Improving an antibody's predicted fit to a horseshoe crab protein

Target sequence: MEQATGDENNDENCCRKFTCYMCGMTETFHYFGKRPPFLKSILFLEDVYLAKDPFSPAGEGIFLLLGGHCSLCKNIVCQAEECSIYFSKRFCLSCAKDNSLQFPPELRKAIKMSST

Starting antibody Fv: VH: DVQLQESGPSLVKPSQTLSLTCSVTGDSITRSSWSWIRKFPGNRLEYMGYVYNEEDIGYNPSLKSRISITRDTSKNQYYLDLNSVTTEDTATYYCANNDLDYWGQGTLVTVSA VL: DIVLTQSPATLSVTPGNSVSLSCRASQSVSNLLHWYQQKSHESPRLLIKFAAFLMSGIPSRFSGSGSGTDFTLSINSVETEDFGMYFCQQDSSLPFTFGGGTKLEIK

A model of the two together, with the target as the first chain:
């Protein structure tokens, strides 16, 4: 899977691009990790990619979750239902389909109905 | 494939700082958080903490006054510093990825006078 | 800290028989409970994630079940290569914690 440009490798500052392995959606992210300093009451269970709402007032904690890494294959996936599913942690839909019997019945239906 | 390897001294004197390096190959360390775990004699495992960067670090509260975990993205390495060690810090030290599904081979560090 | 209590501490078994290993959490960890095998002089090897997800390359005789506070690792028809230490681990909250382990040994 090809990553977007901005491969400066040194930095969280200038070319932070999130590219979904499943659908190719590309966005600028402003934070990666579990403990965003601007969301003081939140500790994520897994590393997440967050984007700042461009219309958020300064100092406000309004951020959008872009996605994360699949818990099995580690590829970057967005939160769109055709790209990933959440079950305590994030799974790309490809890995979810390959392991569908390990998910609760209600999620298995969603996994089968999501196609690419 | 991601591979991790610990390196550093195998013997450290009490009151000194234990310093270890984890070298990561097969992926950039900027794409994940990274952890240190240790195994004491008697098979007790202890999660020590993780690092992503200087603003995203988590330490086991039992170690927070003595532990520092840092990274160097240009070398694709991350590091453990444990200050003021005692014989109770004798353990095999492992580096691992965030999800703890990739582990290094482990390095035994003995703290002895 | 979430305490994980594994039982029994030692389990002696004749190859070919089946066993179950228990892990109990001091509070709910949902399905965020993982099982590792560690043989002498080796790194821990992940067997099962999320209580029941068998990892690639792990023999199908291994299986996991449970959620919340009570979890079980089952090995059907134990083979000689299965002897060693087994640990459960939770990543529901920091600090992540491990169980004290169960030693699986030949009877």
């Amino acid at each position: 899977m090809e990553q977007a440009t901005g491969d400066e490798n040194n930095d969280e500052n200038c070319c932070r691009k999130f590219t979904c392995y499943m659908c190719g959606m590309t966005e600028t992210f402003h934070y990666f990790g579990k403990r965003p300093p601007f969301l003081k009451s939140i500790l994520f269970l897994e590393d997440v990619y967050l984007a700042k709402d461009p219309f958020s007032p300064a100092g406000e904690g309004i951020f959008l979750l872009l996605g994360g890494h699949c818990s099995l294959c580690k590829n970057i996936v967005c939160q769109a239902e055709e790209c990933s599913i959440y079950f305590s942690k994030r799974f790309c839909l490809s890995c979810a389909k390959d392991n569908s019997l390990q998910f609760p019945p209600e999620l298995r239906k969603a996994i089968k109905m999501s196609s690419t | 494939d991601v591979q991790l390897q610990e390196s550093g001294p195998s013997l450290v004197k009490p009151s000194q700082t234990l310093s270890l390096t984890c070298s990561v190959t097969g992926d950039s360390i900027t794409r994940s958080s990274w952890s240190w775990i240790r195994k004491f004699p008697g098979n007790r495992l202890e999660y020590m903490g993780y690092v992503y960067n200087e603003e995203d670090i988590g330490y086991n509260p039992s170690l927070k006054s003595r532990i520092s975990i840092t990274r160097d993205t240009s070398k694709n390495q991350y590091y453990l510093d444990l200050n003021s060690v005692t014989t109770e810090d004798t353990a095999t030290y492992y580096c691992a990825n965030n999800d703890l599904d990739y582990w290094g081979q482990g390095t035994l560090v003995t703290v002895s006078a | 800290d979430i305490v994980l209590t594994q039982s029994p501490a030692t389990l002696s078994v004749t190859p070919g028989n089946s066993v179950s290993l228990s892990c109990r959490a001091s509070q709910s960890v949902s399905n965020l409970l993982h099982w590792y095998q560690q043989k002498s002089h080796e790194s821990p090897r992940l067997l099962i994630k999320f209580a029941a997800f068998l990892m690639s390359g792990i023999p199908s005789r291994f299986s996991g079940s449970g959620s919340g506070t009570d979890f079980t690792l089952s090995i059907n028809s134990v083979e000689t290569e299965d002897f060693g230490m087994y640990f459960c681990q939770q990543d529901s909250s920091l600090p992540f914690t491990f169980g004290g382990g169960t030693k699986l040994e030949i009877k």

The target is cysteine-rich DPF motif domain-containing protein 1-like isoform X1 from Limulus polyphemus, possibly just one domain of it. VH faces target Tyr31 to Arg35, Asp47, His69 and Lys74. VL covers a neighboring patch that includes target Ser71, Phe87 to Lys89, Phe91 and Phe103.

All structures here are models, and every verdict on binding is a prediction drawn from them rather than a measurement. Antibody residues are marked VH or VL, and numbering runs sequentially along each chain. Each design is built from, and compared with, the current lead, initially the starting antibody.

The first design changes VH Ser33 to Lys and VH Tyr52 to Asp, and comes out far behind in the prediction. In the lead, VH Ser33 hydrogen-bonds to target Asp47, with a backbone bond as well, while VH Tyr52 rests against target Phe32. Lysine is much longer than serine, and aspartate has no ring to offer. The mutant cannot be placed reliably on the target, so these explanations remain conjecture.

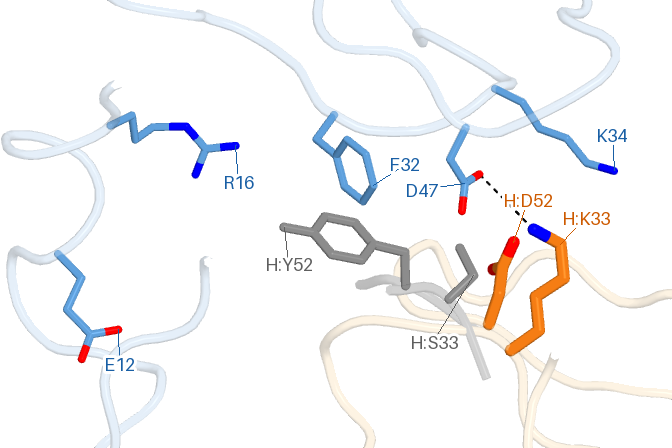
VH Ser33 to Lys and VH Tyr52 to Asp near target Phe32, Lys34 and Asp47, with old side chains gray, new ones orange and target residues blue. Each close-up shows one of several predicted models, with close polar atoms joined by dashes; the text counts only contacts that most of the models share.

Changing VH Ser32 to Asp and VH Asn98 to Ser puts the design ahead in the prediction, and it becomes the current lead. VH Ser98, in CDR-H3, keeps the hydrogen bond to target Lys34 with a smaller side chain. Elsewhere, VL Lys49 gains one to the backbone of target Ser71. VH Asp32, however, sits near the like charge of target Asp47, which serine only grazed, so the contacts explain the gain only partly.

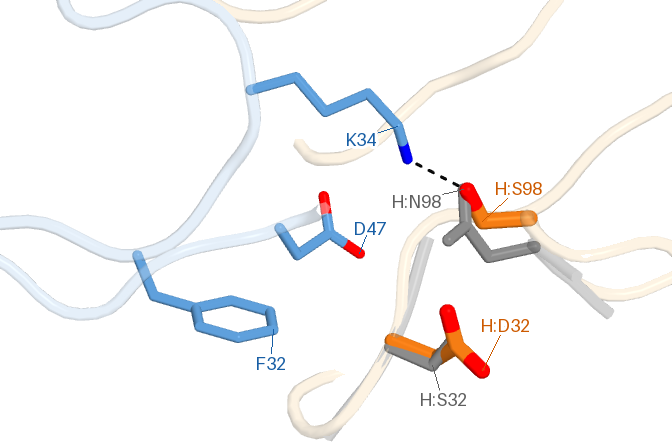
VH Asn98 to Ser and VH Ser32 to Asp, with target Phe32, Lys34 and Asp47.

In CDR-H2, VH Glu54 to Pro and VH Gly58 to Asp together come out ahead in the prediction. Neither original residue has a lasting target contact. VH Pro54 just brushes target Glu8, but VH Asp58 forms a salt bridge with target Arg35. That charge pair plausibly outweighs the packing lost between VH Asp56 and target Gly33, though proline's rigidity may also contribute. Both mutations carry forward.

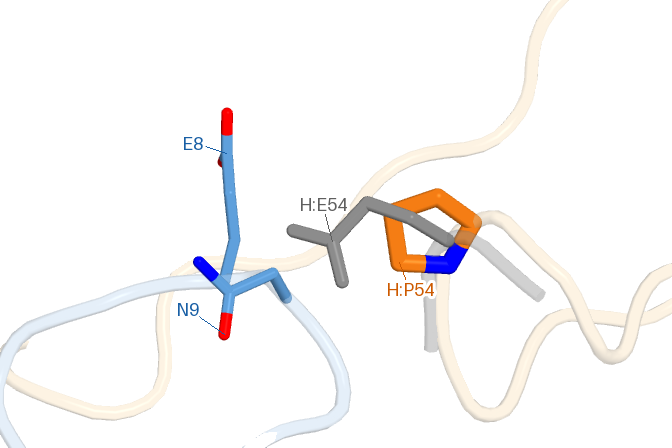
VH Glu54 to Pro beside target Glu8 and Asn9.

With VH Ile57 to Arg and VH Asp58 to Arg, the prediction falls behind the current lead. VH position 57 loses its backbone hydrogen bond to target Arg35, and position 58 exchanges its salt bridge for a positive charge near that same arginine. Repulsion is a likely contributor.

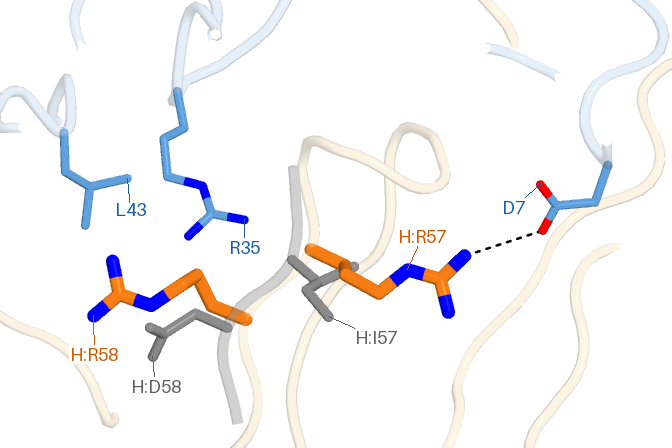
VH Ile57 to Arg and VH Asp58 to Arg, with target Asp7, Arg35 and Leu43.

Pairing VH Arg31 to Phe with VL Phe53 to Tyr leaves the design far behind in the prediction. In the lead, VH Arg31 makes a backbone hydrogen bond to target His69, and VL Phe53 nestles among target Leu72, Phe91, Asn99, Gln102 and Phe103. An added hydroxyl may be costly in that partly oily pocket, but with no dependable model of the complex, neither mutation can be singled out.

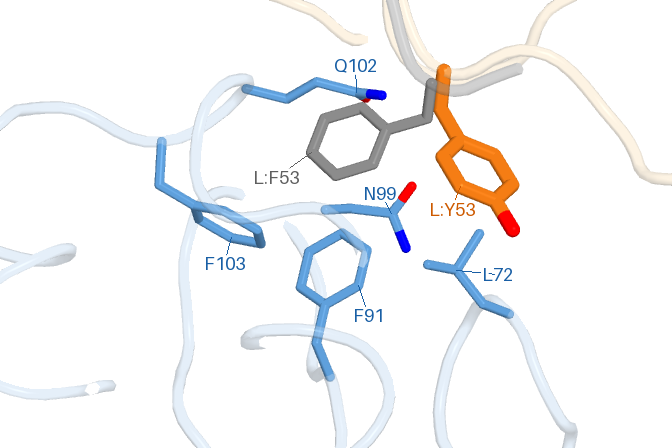
VL Phe53 to Tyr among target Leu72, Phe91, Asn99, Gln102 and Phe103.

In CDR-L3, VL Ser92 to Tyr with VL Leu94 to Phe comes out behind in the prediction. The tyrosine only skims target Leu45, as serine did, and the phenylalanine gives up leucine's contact with target Leu43. Across the interface, VH Asp56 stops packing against target Lys34, and VH Ile57 loses its bond to target Arg35. Larger rings bring no extra grip here.

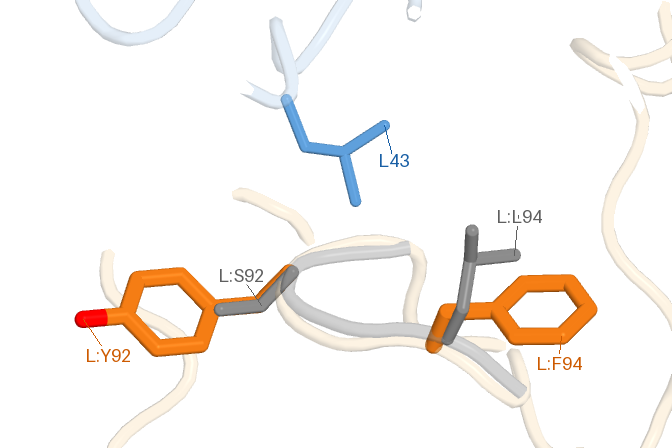
VL Leu94 to Phe and VL Ser92 to Tyr, with target Leu43.

The next design takes VH Pro54 to Lys and VL Leu32 to Gly, and lands behind in the prediction. Despite its opposite charge, the lysine remains at the fringe of target Glu8. Glycine removes the side chain that lay against target Ser88 and Lys89, probably leaving a gap. The bond from VH Arg31 to target His69 also disappears.

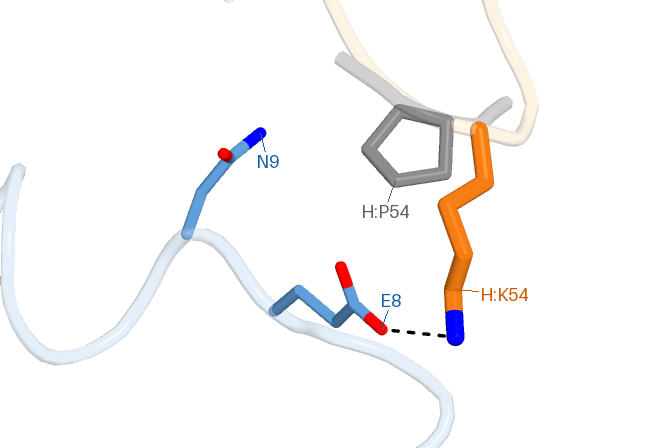
VH Pro54 to Lys near target Glu8 and Asn9.

Mutating VL Ala52 to Asn and VL Leu94 to Met leaves the prediction about level, and the current lead stays. Asparagine fits more closely against target Gln102 than alanine does, while methionine lets go of target Leu43. The changes may cancel, or both may matter little.

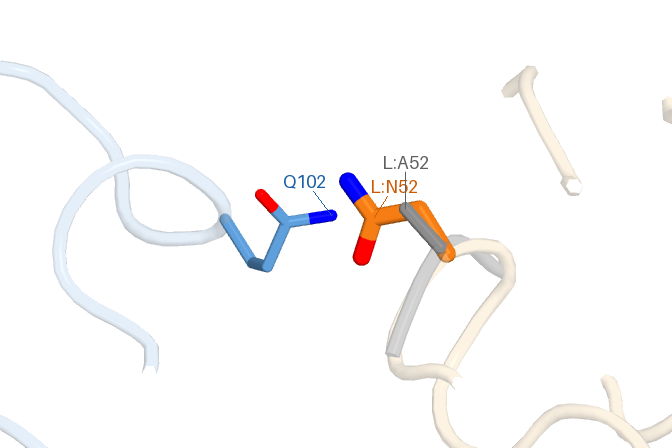
VL Ala52 to Asn beside target Gln102.

VH Glu55 to Asp with VL Phe50 to Met comes out ahead in the prediction and becomes the current lead. VH position 55 stays peripheral, grazing target Arg35. In CDR-L2, methionine keeps the ring's contacts with target Lys89 and Phe91 but trades Ser71 for Ser88. Around it, VL Leu32 now reaches target Leu45, VL Lys49 settles against target Ser71, and VL Phe53 meets target Phe87. A flexible side chain may let its neighbors fit more closely, although the two mutations are not tested separately.

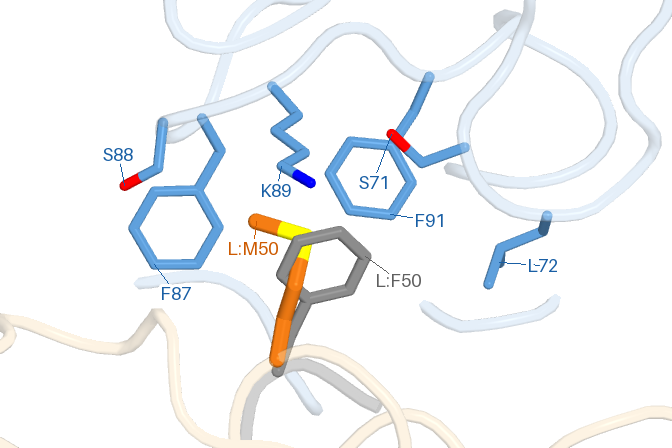
VL Phe50 to Met among target Ser71, Ser88, Lys89 and Phe91.

Combining VL Leu32 to Gly with VL Met50 to Phe drops the design far behind in the prediction. Glycine abandons target Leu45, Ser88 and Lys89, the restored ring leans toward target Ser71 and Leu72, and the antibody shifts on the target. VL Leu94 picks up target Leu45, but VL Lys49 and VL Phe53 lose their newly gained packing, and VH Arg31 loses its bond to target His69. These adjacent VL positions seem to support the fit together.

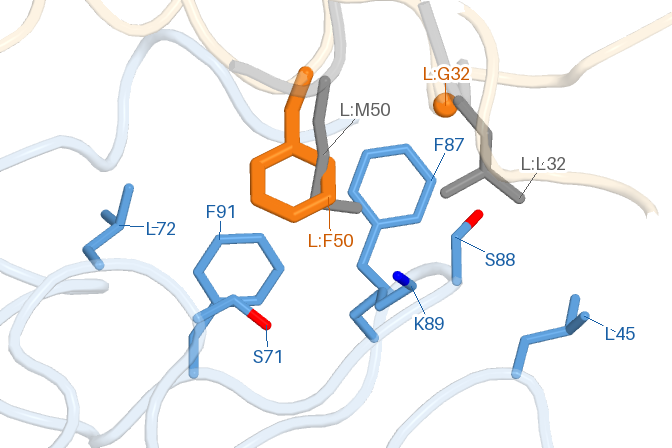
VL Met50 to Phe and VL Leu32 to Gly, with target Leu45, Ser71, Ser88, Lys89 and Phe91.

When VH Asp32 goes to His and VH Asp56 to Trp, the design comes out far behind in the prediction. Histidine removes the like charge near target Asp47 but hardly engages anything. VH Asp56 had hydrogen-bonded to target Tyr31 and the backbone of Lys34 and Arg35, whereas tryptophan only brushes target Tyr31 and Pro37. VH Tyr50, VH Ile57 and VL Asn31 lose contacts too. A bulky ring apparently cannot replace a compact hydrogen-bond acceptor.

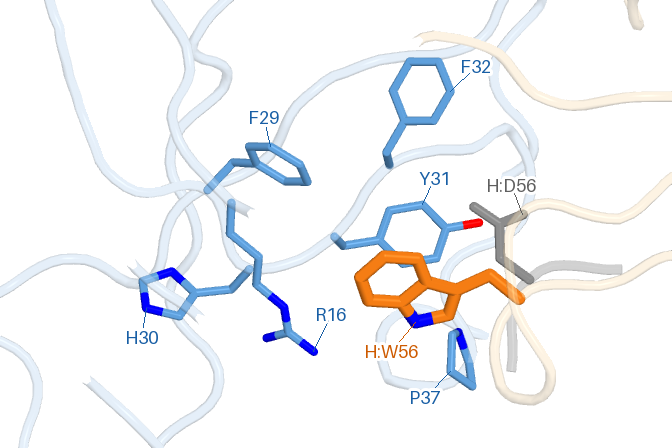
VH Asp56 to Trp near target Tyr31, Phe32 and Pro37, with the old antibody laid onto the new pose.

VH Asp32 to Thr plus VH Asp58 to Asn trails the current lead in the prediction. Threonine turns the unfavorable charge pairing with target Asp47 into a hydrogen bond, but neutral asparagine forfeits the salt bridge to target Arg35. VH Arg31, Asp56 and Asp101 also shed contacts. Since asparagine is about the size of aspartate, the missing charge is a reasonable suspect.

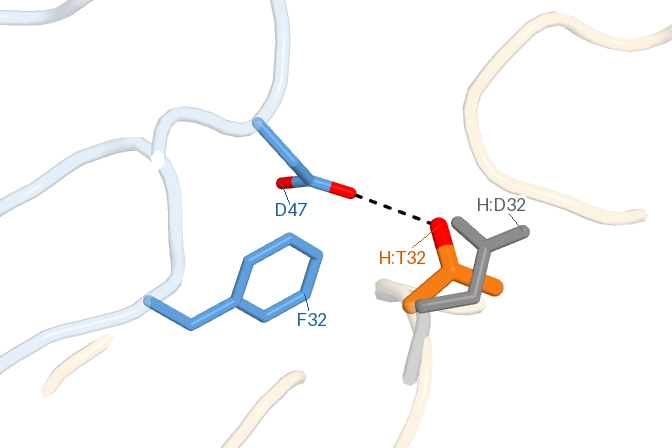
VH Asp32 to Thr, with target Phe32 and Asp47.

Two reversions, VH Pro54 to Glu and VL Met50 to Phe, put the design behind in the prediction. VH position 54 has no stable target contact either way. The ring swaps target Ser88 for Ser71, and the extra packing of VL Leu32, Lys49 and Phe53 vanishes. This mirrors the earlier gain and strengthens the case for methionine, though proline could matter through loop shape.

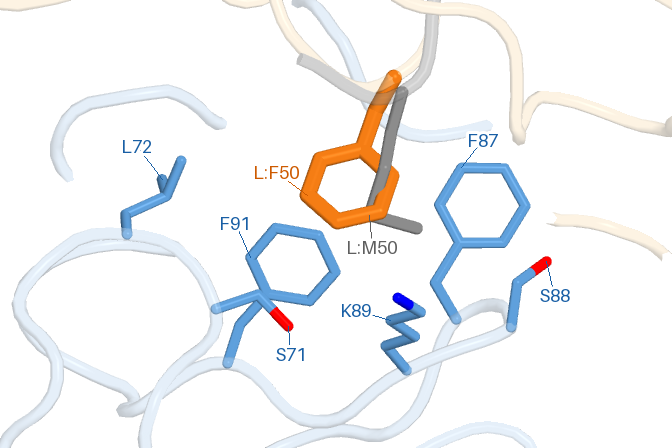
VL Met50 to Phe among target Ser71, Ser88, Lys89 and Phe91.

A design carrying VH Asp56 to Gln and VL Met50 to Tyr comes out far behind in the prediction. Glutamine retains hydrogen bonds to target Tyr31 and Arg35 but loses Lys34. Tyrosine adds a hydrogen bond to target Ser71 while leaving Ser88. Meanwhile, VH Ser33 and VH Ile57 lose their backbone bonds, and the salt bridge from VH Asp99 to target Lys89 breaks. The new bond appears to be poor compensation for this wider loosening.

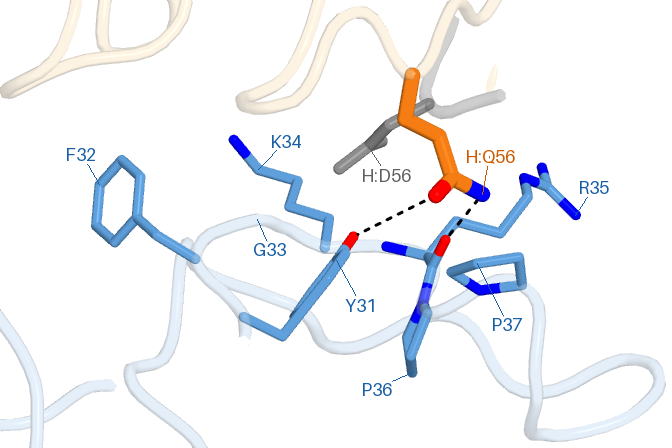
VH Asp56 to Gln beside target Tyr31 and the Lys34 to Pro37 stretch.

Changing VH Ser33 to Asn and VL Leu32 to Phe sends the prediction far behind the current lead. Asparagine still hydrogen-bonds to target Asp47, but the backbone bond is gone. Phenylalanine touches the same target residues as leucine: Leu45, Ser88 and Lys89. VH Arg31 loses its bond to target His69, and VH Tyr50 and Asp56 stop packing against target Lys34. The added bulk may hold the surfaces apart.

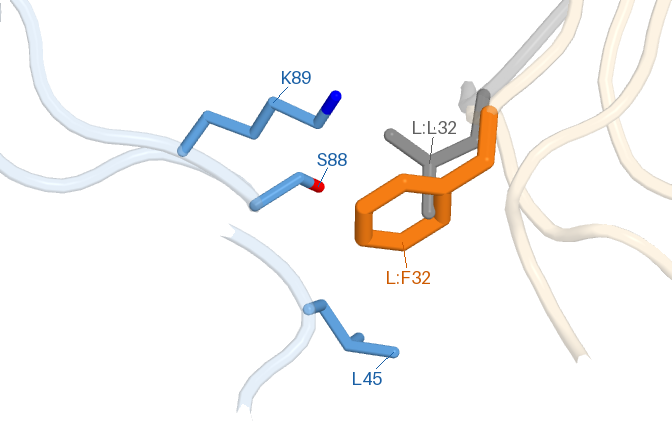
VL Leu32 to Phe against target Leu45, Ser88 and Lys89.

VH Asn53 to Phe together with VH Asp58 to Gln comes out behind in the prediction. The ring, replacing a residue with no lasting contact, only grazes target Phe32. Glutamine cannot form the salt bridge to target Arg35, and VH Tyr50 and Asp56 again slip from target Lys34. Every design that replaces VH Asp58 has fallen behind, suggesting that its charge matters.

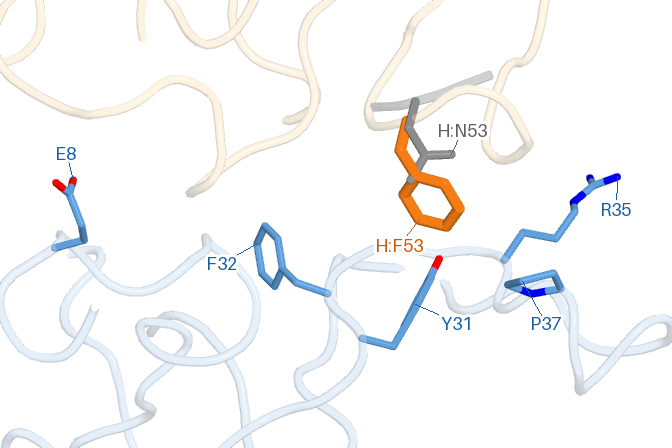
VH Asn53 to Phe near target Tyr31, Phe32 and Arg35.

With VH Tyr102 to Phe and VL Phe53 to Trp, the design comes out far behind in the prediction. VH position 102 remains at the edge of target Lys74. Tryptophan keeps most of phenylalanine's partners but misses target Phe87, while VL Leu32, VL Lys49 and VH Asp101 lose packing. Taken with the tyrosine design, this suggests that the pocket has little tolerance for anything larger than phenylalanine.

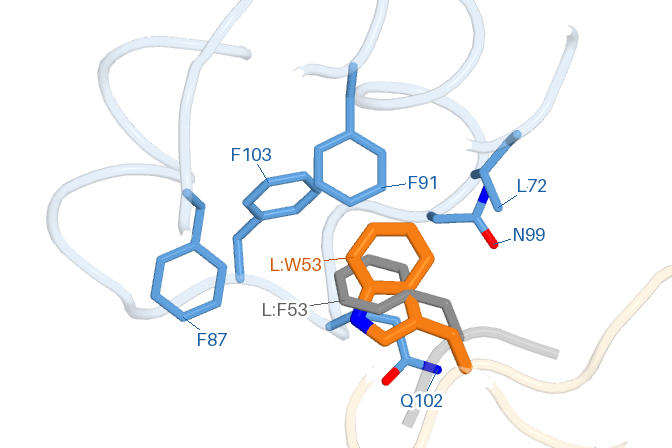
VL Phe53 to Trp among target Leu72, Phe87, Phe91, Gln102 and Phe103.

The best design overall carries VH Ser32 to Asp, VH Glu54 to Pro, VH Glu55 to Asp, VH Gly58 to Asp, VH Asn98 to Ser and VL Phe50 to Met. It comes out far ahead of the starting antibody in the prediction, with a confidently modeled interface.

Final antibody Fv: VH: DVQLQESGPSLVKPSQTLSLTCSVTGDSITRDSWSWIRKFPGNRLEYMGYVYNPDDIDYNPSLKSRISITRDTSKNQYYLDLNSVTTEDTATYYCANSDLDYWGQGTLVTVSA VL: DIVLTQSPATLSVTPGNSVSLSCRASQSVSNLLHWYQQKSHESPRLLIKMAAFLMSGIPSRFSGSGSGTDFTLSINSVETEDFGMYFCQQDSSLPFTFGGGTKLEIK

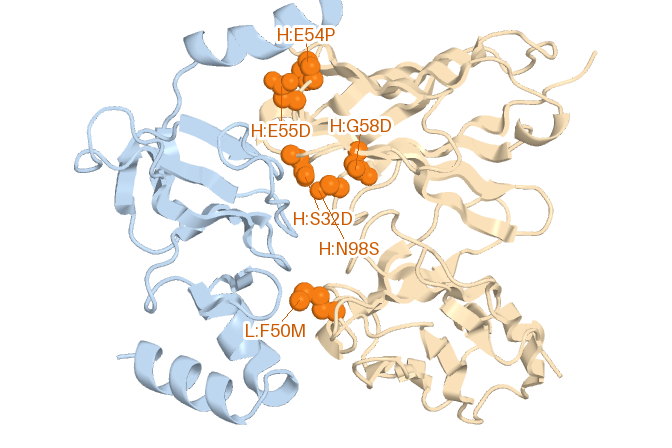
The final complex, with the target pale blue, the antibody pale orange and side chains that differ from the start as orange spheres.

For this target, the predictions favor short acidic side chains facing its basic residues. VH Asp58 pairs with target Arg35, and VH Asp56 holds target Tyr31 and the Lys34 to Arg35 backbone. VH Asp99, VH Asp101 and VL Asp91, never varied here, supply salt bridges to target Lys74 and Lys89. Small serines at VH 33 and 98 suit target Asp47 and Lys34.

On the VL side, the predictions favor nonpolar side chains of the right size: leucine at 32 against target Leu45, Ser88 and Lys89, flexible methionine at 50 against target Lys89 and Phe91, and phenylalanine at 53 among target Leu72, Phe87, Phe91 and Phe103.

They disfavor positive or neutral replacements for VH Asp58, longer side chains at VH 33 and 56, glycine or phenylalanine at VL 32, rings at VL 50 and larger rings at VL 53. Because all mutations come in pairs, these preferences are inferences, best supported where several designs agree.